# Tuning a minibinder against RecX

The target is the regulatory protein RecX from Geodermatophilaceae: MARSICLRALTGAPKTRQQLADLLAKRGVPDDAAERVLDRFGEVGLIDDAAFARAWVTSRQAGRGLSRRALKAELRAKGIDGEVAAEAVTLVDDQHEWDAARRLVARRVAGLRRVDRVTAERRLIGMLARKGYGGGLASWVVREALDEDAAAQDAAADEPSDDGPVDVRAGSSERHPELGLDAWLP

The starting binder is a 66-residue miniprotein: DDEAEEAERFLYPILAPINALMLPIFASEEDDDEDDEYPKGARKLLRALFRVVVRPLEAIERSRYR

The site on RecX is mostly helical. It takes in the stretch from Met1 to Pro14, a patch around Phe41, Val44 and Leu46, and a helix bearing Phe52, Ala55, Trp56, Ser59, Arg60 and Arg64. Every structure and binding effect here comes from computation, not measurement.

## N19Q/D31S/R47Q

Does N19Q/D31S/R47Q help or harm predicted binding? It helps, and this design becomes the current lead. The start has no reliable placement on RecX. Now Gln19, in the binder's first helix, rests on target Leu10 and hydrogen-bonds to its backbone, while Gln47, in the second helix, bonds to the backbone of target Gly12. Loop residue Ser31 makes no lasting contact. Glutamine's long, neutral arm plausibly suits exposed backbone, though no single mutation can take the credit.

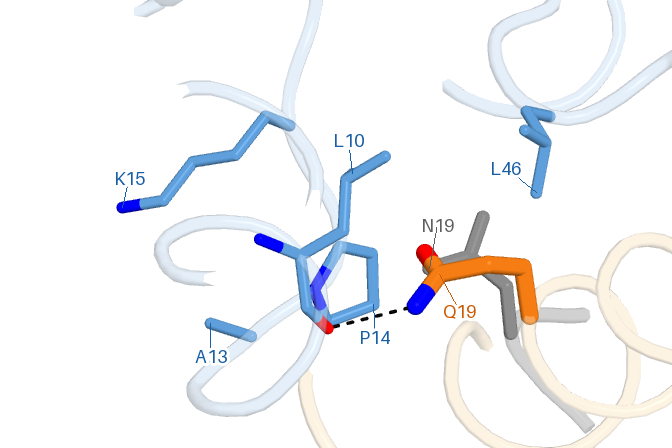
N19Q near target Leu10, Ala13, Pro14 and Leu46, with the old side chain gray, the new one orange and target residues blue. Dashes in these pictures mark polar contacts in a single prediction; only those that persist from model to model count as bonds in the text.

## E61L

Would you say E61L pushes predicted affinity up or down? Down, so it is dropped. Glu61, in the binder's second helix, forms a salt bridge with target Arg3 and a hydrogen bond to Ser4. Leucine can make neither and only grazes target Leu7. New salt bridges from binder Asp33 and Asp35 to target Lys131 apparently do not compensate.

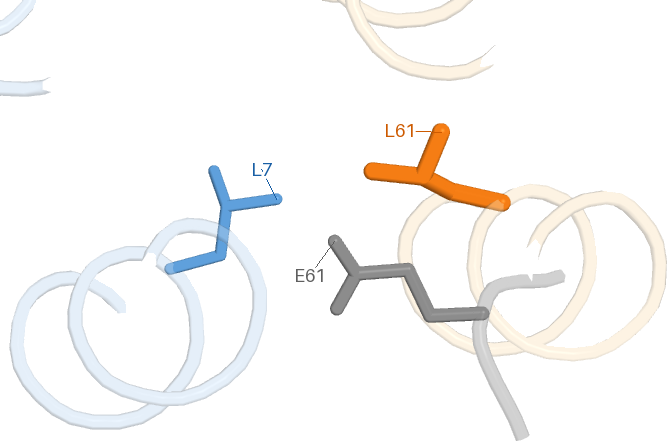
E61L beside target Leu7, with the old binder laid onto the new pose.

## A27T

Is the effect of A27T on modelled affinity positive, negative or null? Positive, and this becomes the current lead. Ala27, ending the binder's first helix, touches only target Trp56. Threonine nestles against Phe52, Ala55 and Trp56, and backbone hydrogen bonds link it to Ser59 and Arg60. Its small branched side chain probably fills space that alanine leaves open.

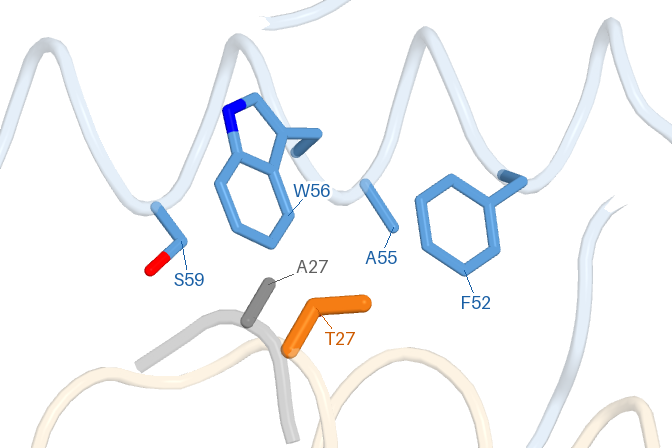
A27T with target Phe52, Ala55, Trp56 and Ser59.

## A4L/E30I/L49A

Does A4L/E30I/L49A help or harm the binder in the prediction? It helps, and all three mutations enter the current lead. Leu4, in the binder's first helix, reaches target Arg3, which alanine did not. Positions 30 in the loop and 49 in the second helix hold no regular contact before or after, and binder Leu57 leaves target Leu7. These contacts do little to explain the gain.

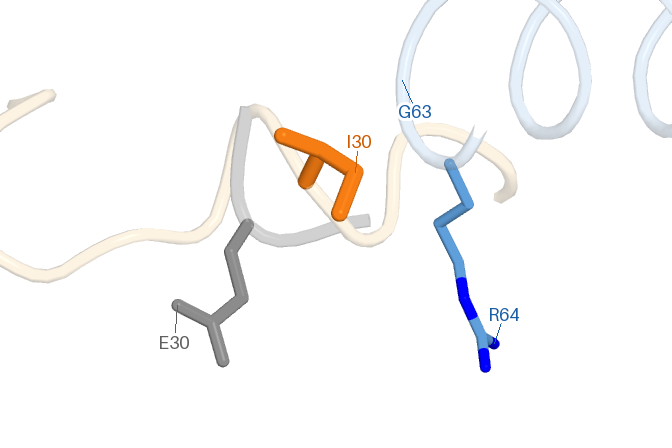
E30I near target Gly63 and Arg64.

## F26Y

Which way does F26Y move computed affinity, up or down? Down, and the current lead stays. Phe26, in the binder's first helix, lies against target Ala13 and Pro14. Tyrosine keeps both and adds Phe52, but binder Thr27 loses its backbone bond to target Arg60, and binder Glu29 lets go of Arg60 and Arg64. The added hydroxyl may nudge the neighbouring loop, at a cost in this design.

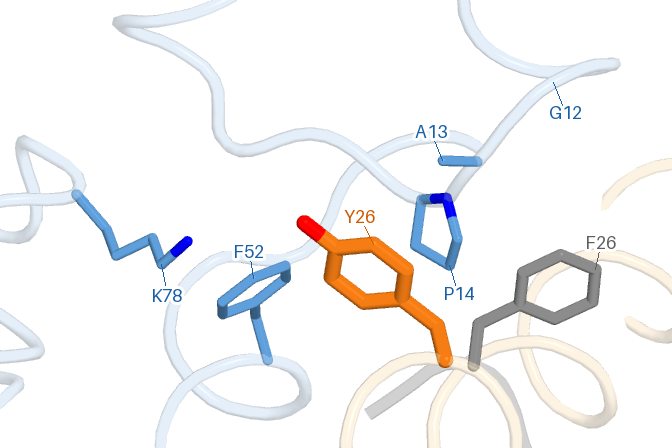
F26Y with target Gly12, Ala13, Pro14 and Phe52.

## F26Y/I30H/E61L

Is the predicted effect of F26Y/I30H/E61L positive, negative or null? Negative, so none is kept. Binder Tyr26 again reaches target Phe52, and His30 gains a backbone hydrogen bond with Arg64. Leu61 replaces the polar links to target Arg3 and Ser4 with simple packing, while binder Glu29 loses Arg60 and Arg64. The lost salt bridges may outweigh the gains.

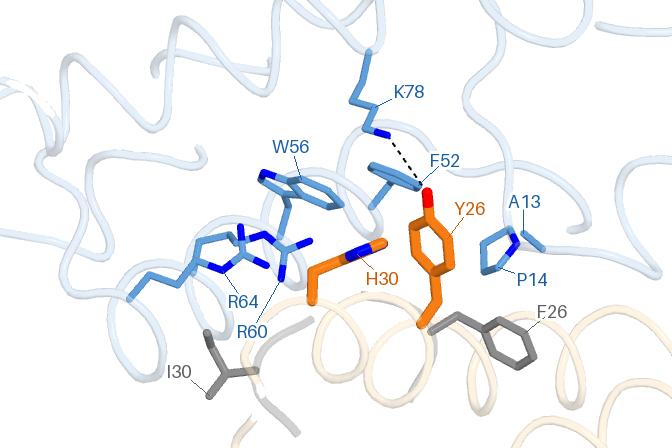
F26Y and I30H with target Pro14, Phe52, Trp56, Arg60 and Arg64.

## E5D/A7L/F26Y

Does E5D/A7L/F26Y help or harm modelled binding? It harms, and the current lead stands. Positions 5 and 7, in the binder's first helix, stay clear of RecX either way. Tyr26 adds target Phe52, and binder Thr27 and Glu29 lose the same contacts as with F26Y alone, although binder Asp32 picks up a salt bridge to Arg64. That resemblance suggests tyrosine contributes.

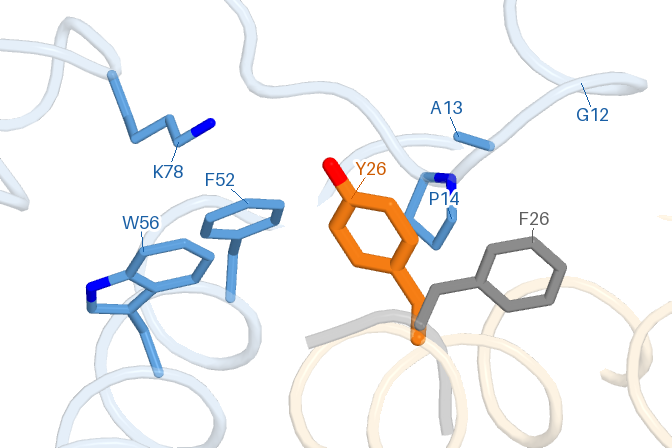
F26Y among target Ala13, Pro14, Phe52 and Trp56.

## Q47S

Do you expect Q47S to push predicted affinity up or down? Neither, it seems, and Gln47 stays. The binder's glutamine bonds to the backbone of target Gly12, whereas the shorter serine bonds to that of Thr11. One backbone hydrogen bond apparently serves about as well as the other.

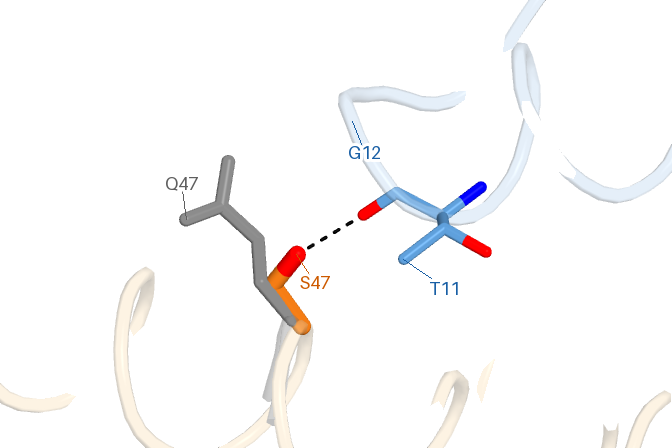
Q47S beside target Thr11 and Gly12.

## E61L

On the current lead, is the computed effect of E61L positive, negative or null? Strongly negative, and it is discarded. Without Glu61's links to target Arg3 and Ser4, the binder can no longer be placed with confidence. This version of the binder may rely on that polar anchor, but there are no dependable new contacts to examine.

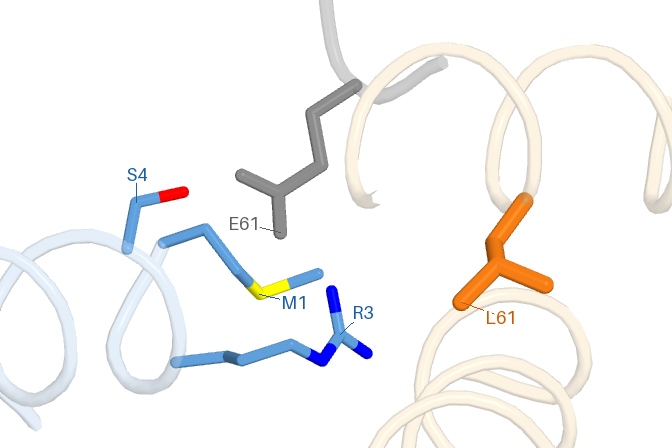
E61L near target Met1, Arg3 and Ser4, with the variant laid onto the earlier design's pose.

## F26Y/R51A/E61L

Does F26Y/R51A/E61L help or harm predicted binding? It harms greatly and is set aside. Binder Tyr26 keeps target Ala13 and Pro14, but Ala51, in the second helix, lacks arginine's contact with Thr11, and Leu61 loses Arg3 and Ser4. The binder shifts, and its Glu29 releases target Arg60 and Arg64. Loosening several points together probably explains the large drop.

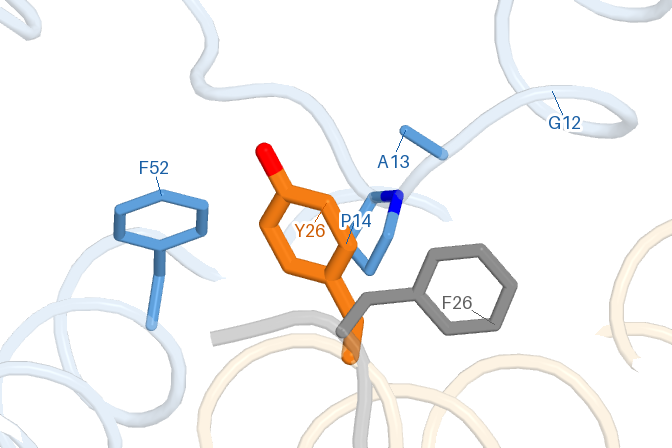
F26Y against target Gly12, Ala13, Pro14 and Phe52.

## E8D/P24V/E61D

Does E8D/P24V/E61D send modelled affinity up or down? Far down, leaving the current lead unchanged. Both binder aspartates keep their salt bridges to target Arg3, and Asp61 still bonds to Ser4, but Asp8, in the first helix, loses glutamate's packing against Arg3. Val24 gives up proline's faint touch on target Ala55, and binder Gln19 loses its bond to Leu10. Shorter acids or a helix reshaped without proline could be responsible.

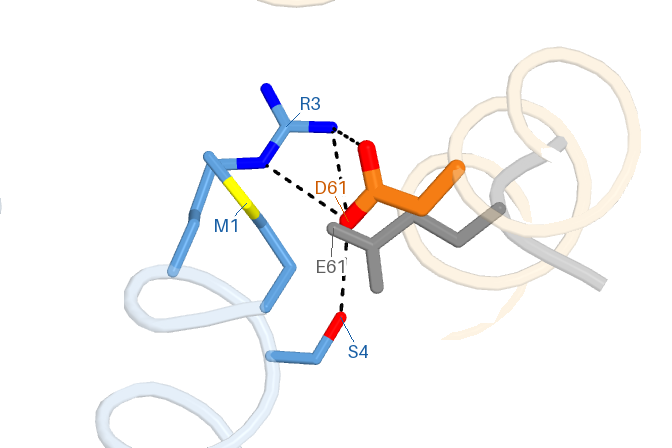
E61D with target Met1, Arg3 and Ser4.

## D33E

Is the effect of D33E on predicted affinity positive, negative or null? Essentially null, so Asp33 remains. Neither acid engages RecX consistently from this position in the binder's loop, and the charge is unchanged, so there is probably little to gain or lose.

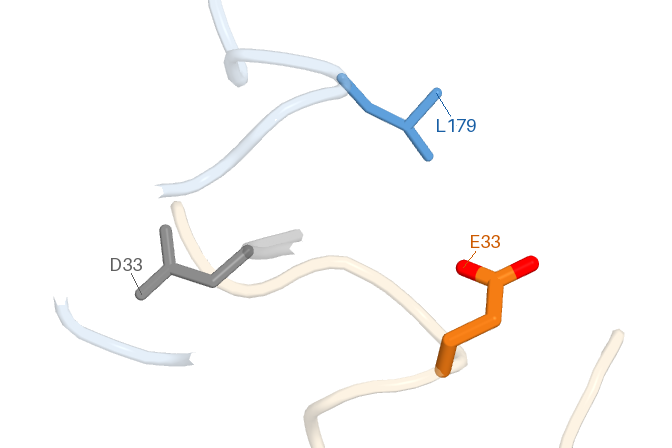
D33E and target Leu179, with the old binder laid onto the new pose.

## F10R/S28A/E61L

Does F10R/S28A/E61L help or harm computed binding? It helps, and this becomes the current lead. Position 10, in the binder's first helix, stays off the target, and loop residue Ala28 brushes target Ser59 and Arg60 as serine did. Leu61 trades polar bonds for packing against Arg3 and Ser4, and binder Leu57 regains target Leu7, while binder Tyr12 leaves Phe41.

The contacts do not explain the gain, since positions 57 and 61 look the same in F26Y/I30H/E61L. Leucine's value at 61 seems to depend on the surrounding sequence.

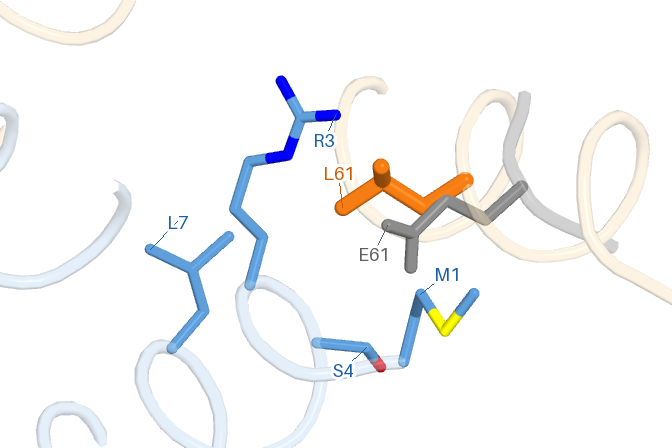
E61L with target Met1, Arg3, Ser4 and Leu7.

## F26Y/D32A/D33E

In your view, does F26Y/D32A/D33E push predicted affinity up or down? Neither direction, and the current lead is retained. Binder Tyr26 holds target Ala13 and Pro14 as phenylalanine does. The previously idle loop positions now engage: Ala32 makes a backbone hydrogen bond with target Arg64, and Glu33 skims Gly63 and Arg64. Binder Thr27 swaps its bonds to Ser59 and Arg60 for one to Ala55. Gains and losses may cancel.

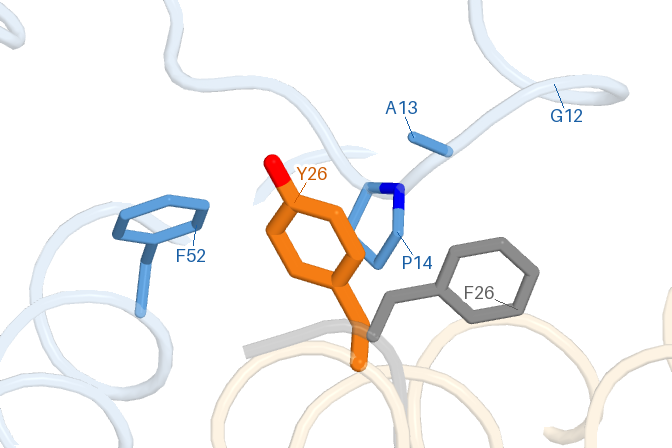
F26Y alongside target Gly12, Ala13, Pro14 and Phe52.

## L4I/F50W/Y65R

Is the modelled effect of L4I/F50W/Y65R positive, negative or null? Heavily negative, so none carries forward. Binder Ile4, like leucine, only grazes target Arg3. Trp50, in the second helix, keeps phenylalanine's contacts with target Leu10, Thr11 and Leu46 and adds hydrogen bonds to Thr11 and the Leu7 backbone. Arg65, in the tail, loses tyrosine's bond to Arg3 and most of its contact with Met1. The binder shifts, perhaps because the larger ring crowds the site or the new positive charge repels target Arg3.

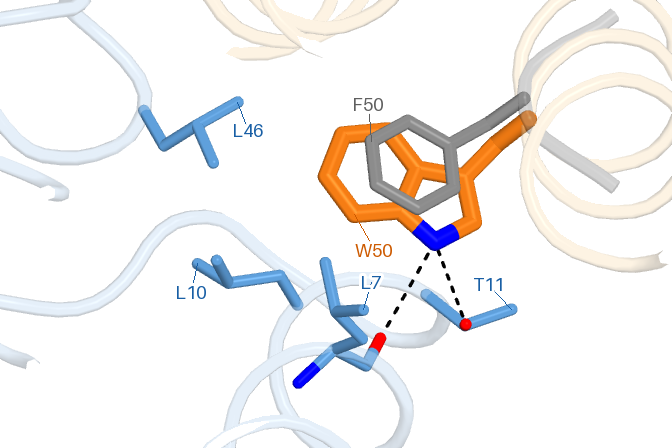
F50W with target Leu7, Leu10, Thr11 and Leu46, the old binder laid onto the new pose.

## E8Q/F26Y/E29L

Does E8Q/F26Y/E29L help or harm predicted binding? It harms severely, leaving no trustworthy binding position, and is dropped. Besides altering the ring against target Ala13 and Pro14, it removes the charges that pair binder Glu8 with target Arg3 and binder Glu29 with Arg64. Losing salt bridges at both ends of the site is a likely cause, though neither loss is tested alone.

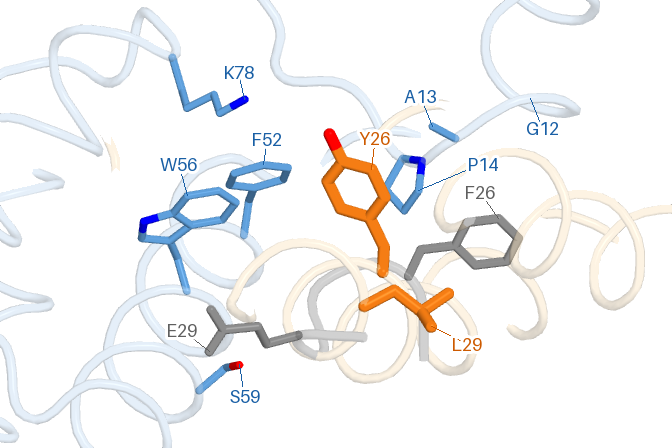
F26Y and E29L with target Ala13, Pro14, Phe52, Trp56 and Ser59.

## What RecX wants from a binder

The best design combines N19Q/D31S/R47Q, A27T, A4L/E30I/L49A and F10R/S28A/E61L. It is predicted to bind far better than the start, with a confidently modelled interface.

Its sequence is: DDELEEAERRLYPILAPIQALMLPIFTAEISDDEDDEYPKGARKLLQAAFRVVVRPLEAILRSRYR

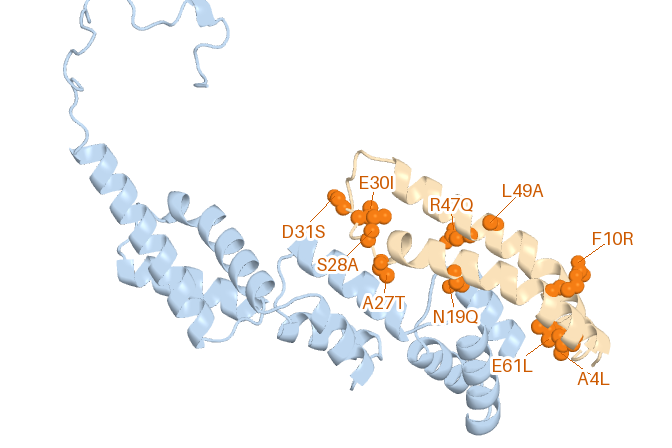
The final complex, with the target pale blue, the binder pale orange and side chains that differ from the start as orange spheres.

The predictions favor a largely hydrophobic centre. Binder Met22, Leu23 and Phe26 cover target Ala13 and Pro14, Tyr12 meets Val44 and Leu46, Phe50 sits over Leu10, Thr11 and Leu46, and Val54 and Leu57 cover Leu7. A small branched threonine at binder position 27, against target Phe52, Ala55 and Trp56, is the one gain shown in isolation.

They also favor neutral polar side chains facing the target backbone from Leu10 to Gly12: glutamine at binder position 19, and glutamine or serine at 47. At the edges, binder Glu8 and Glu29 pair with target Arg3 and Arg64, while binder Arg51 lies against Thr11 and Tyr65 holds Met1 and Arg3.

They discourage tyrosine at 26, which never appears in an improved design, and leucine at 61 as a lone change, though it is tolerated alongside F10R/S28A. Designs that remove the edge acids, or enlarge Phe50 while replacing Tyr65, also fare poorly. An added contact is a weak guide, because the predictions often turn against a design that gains one while loosening its hold elsewhere.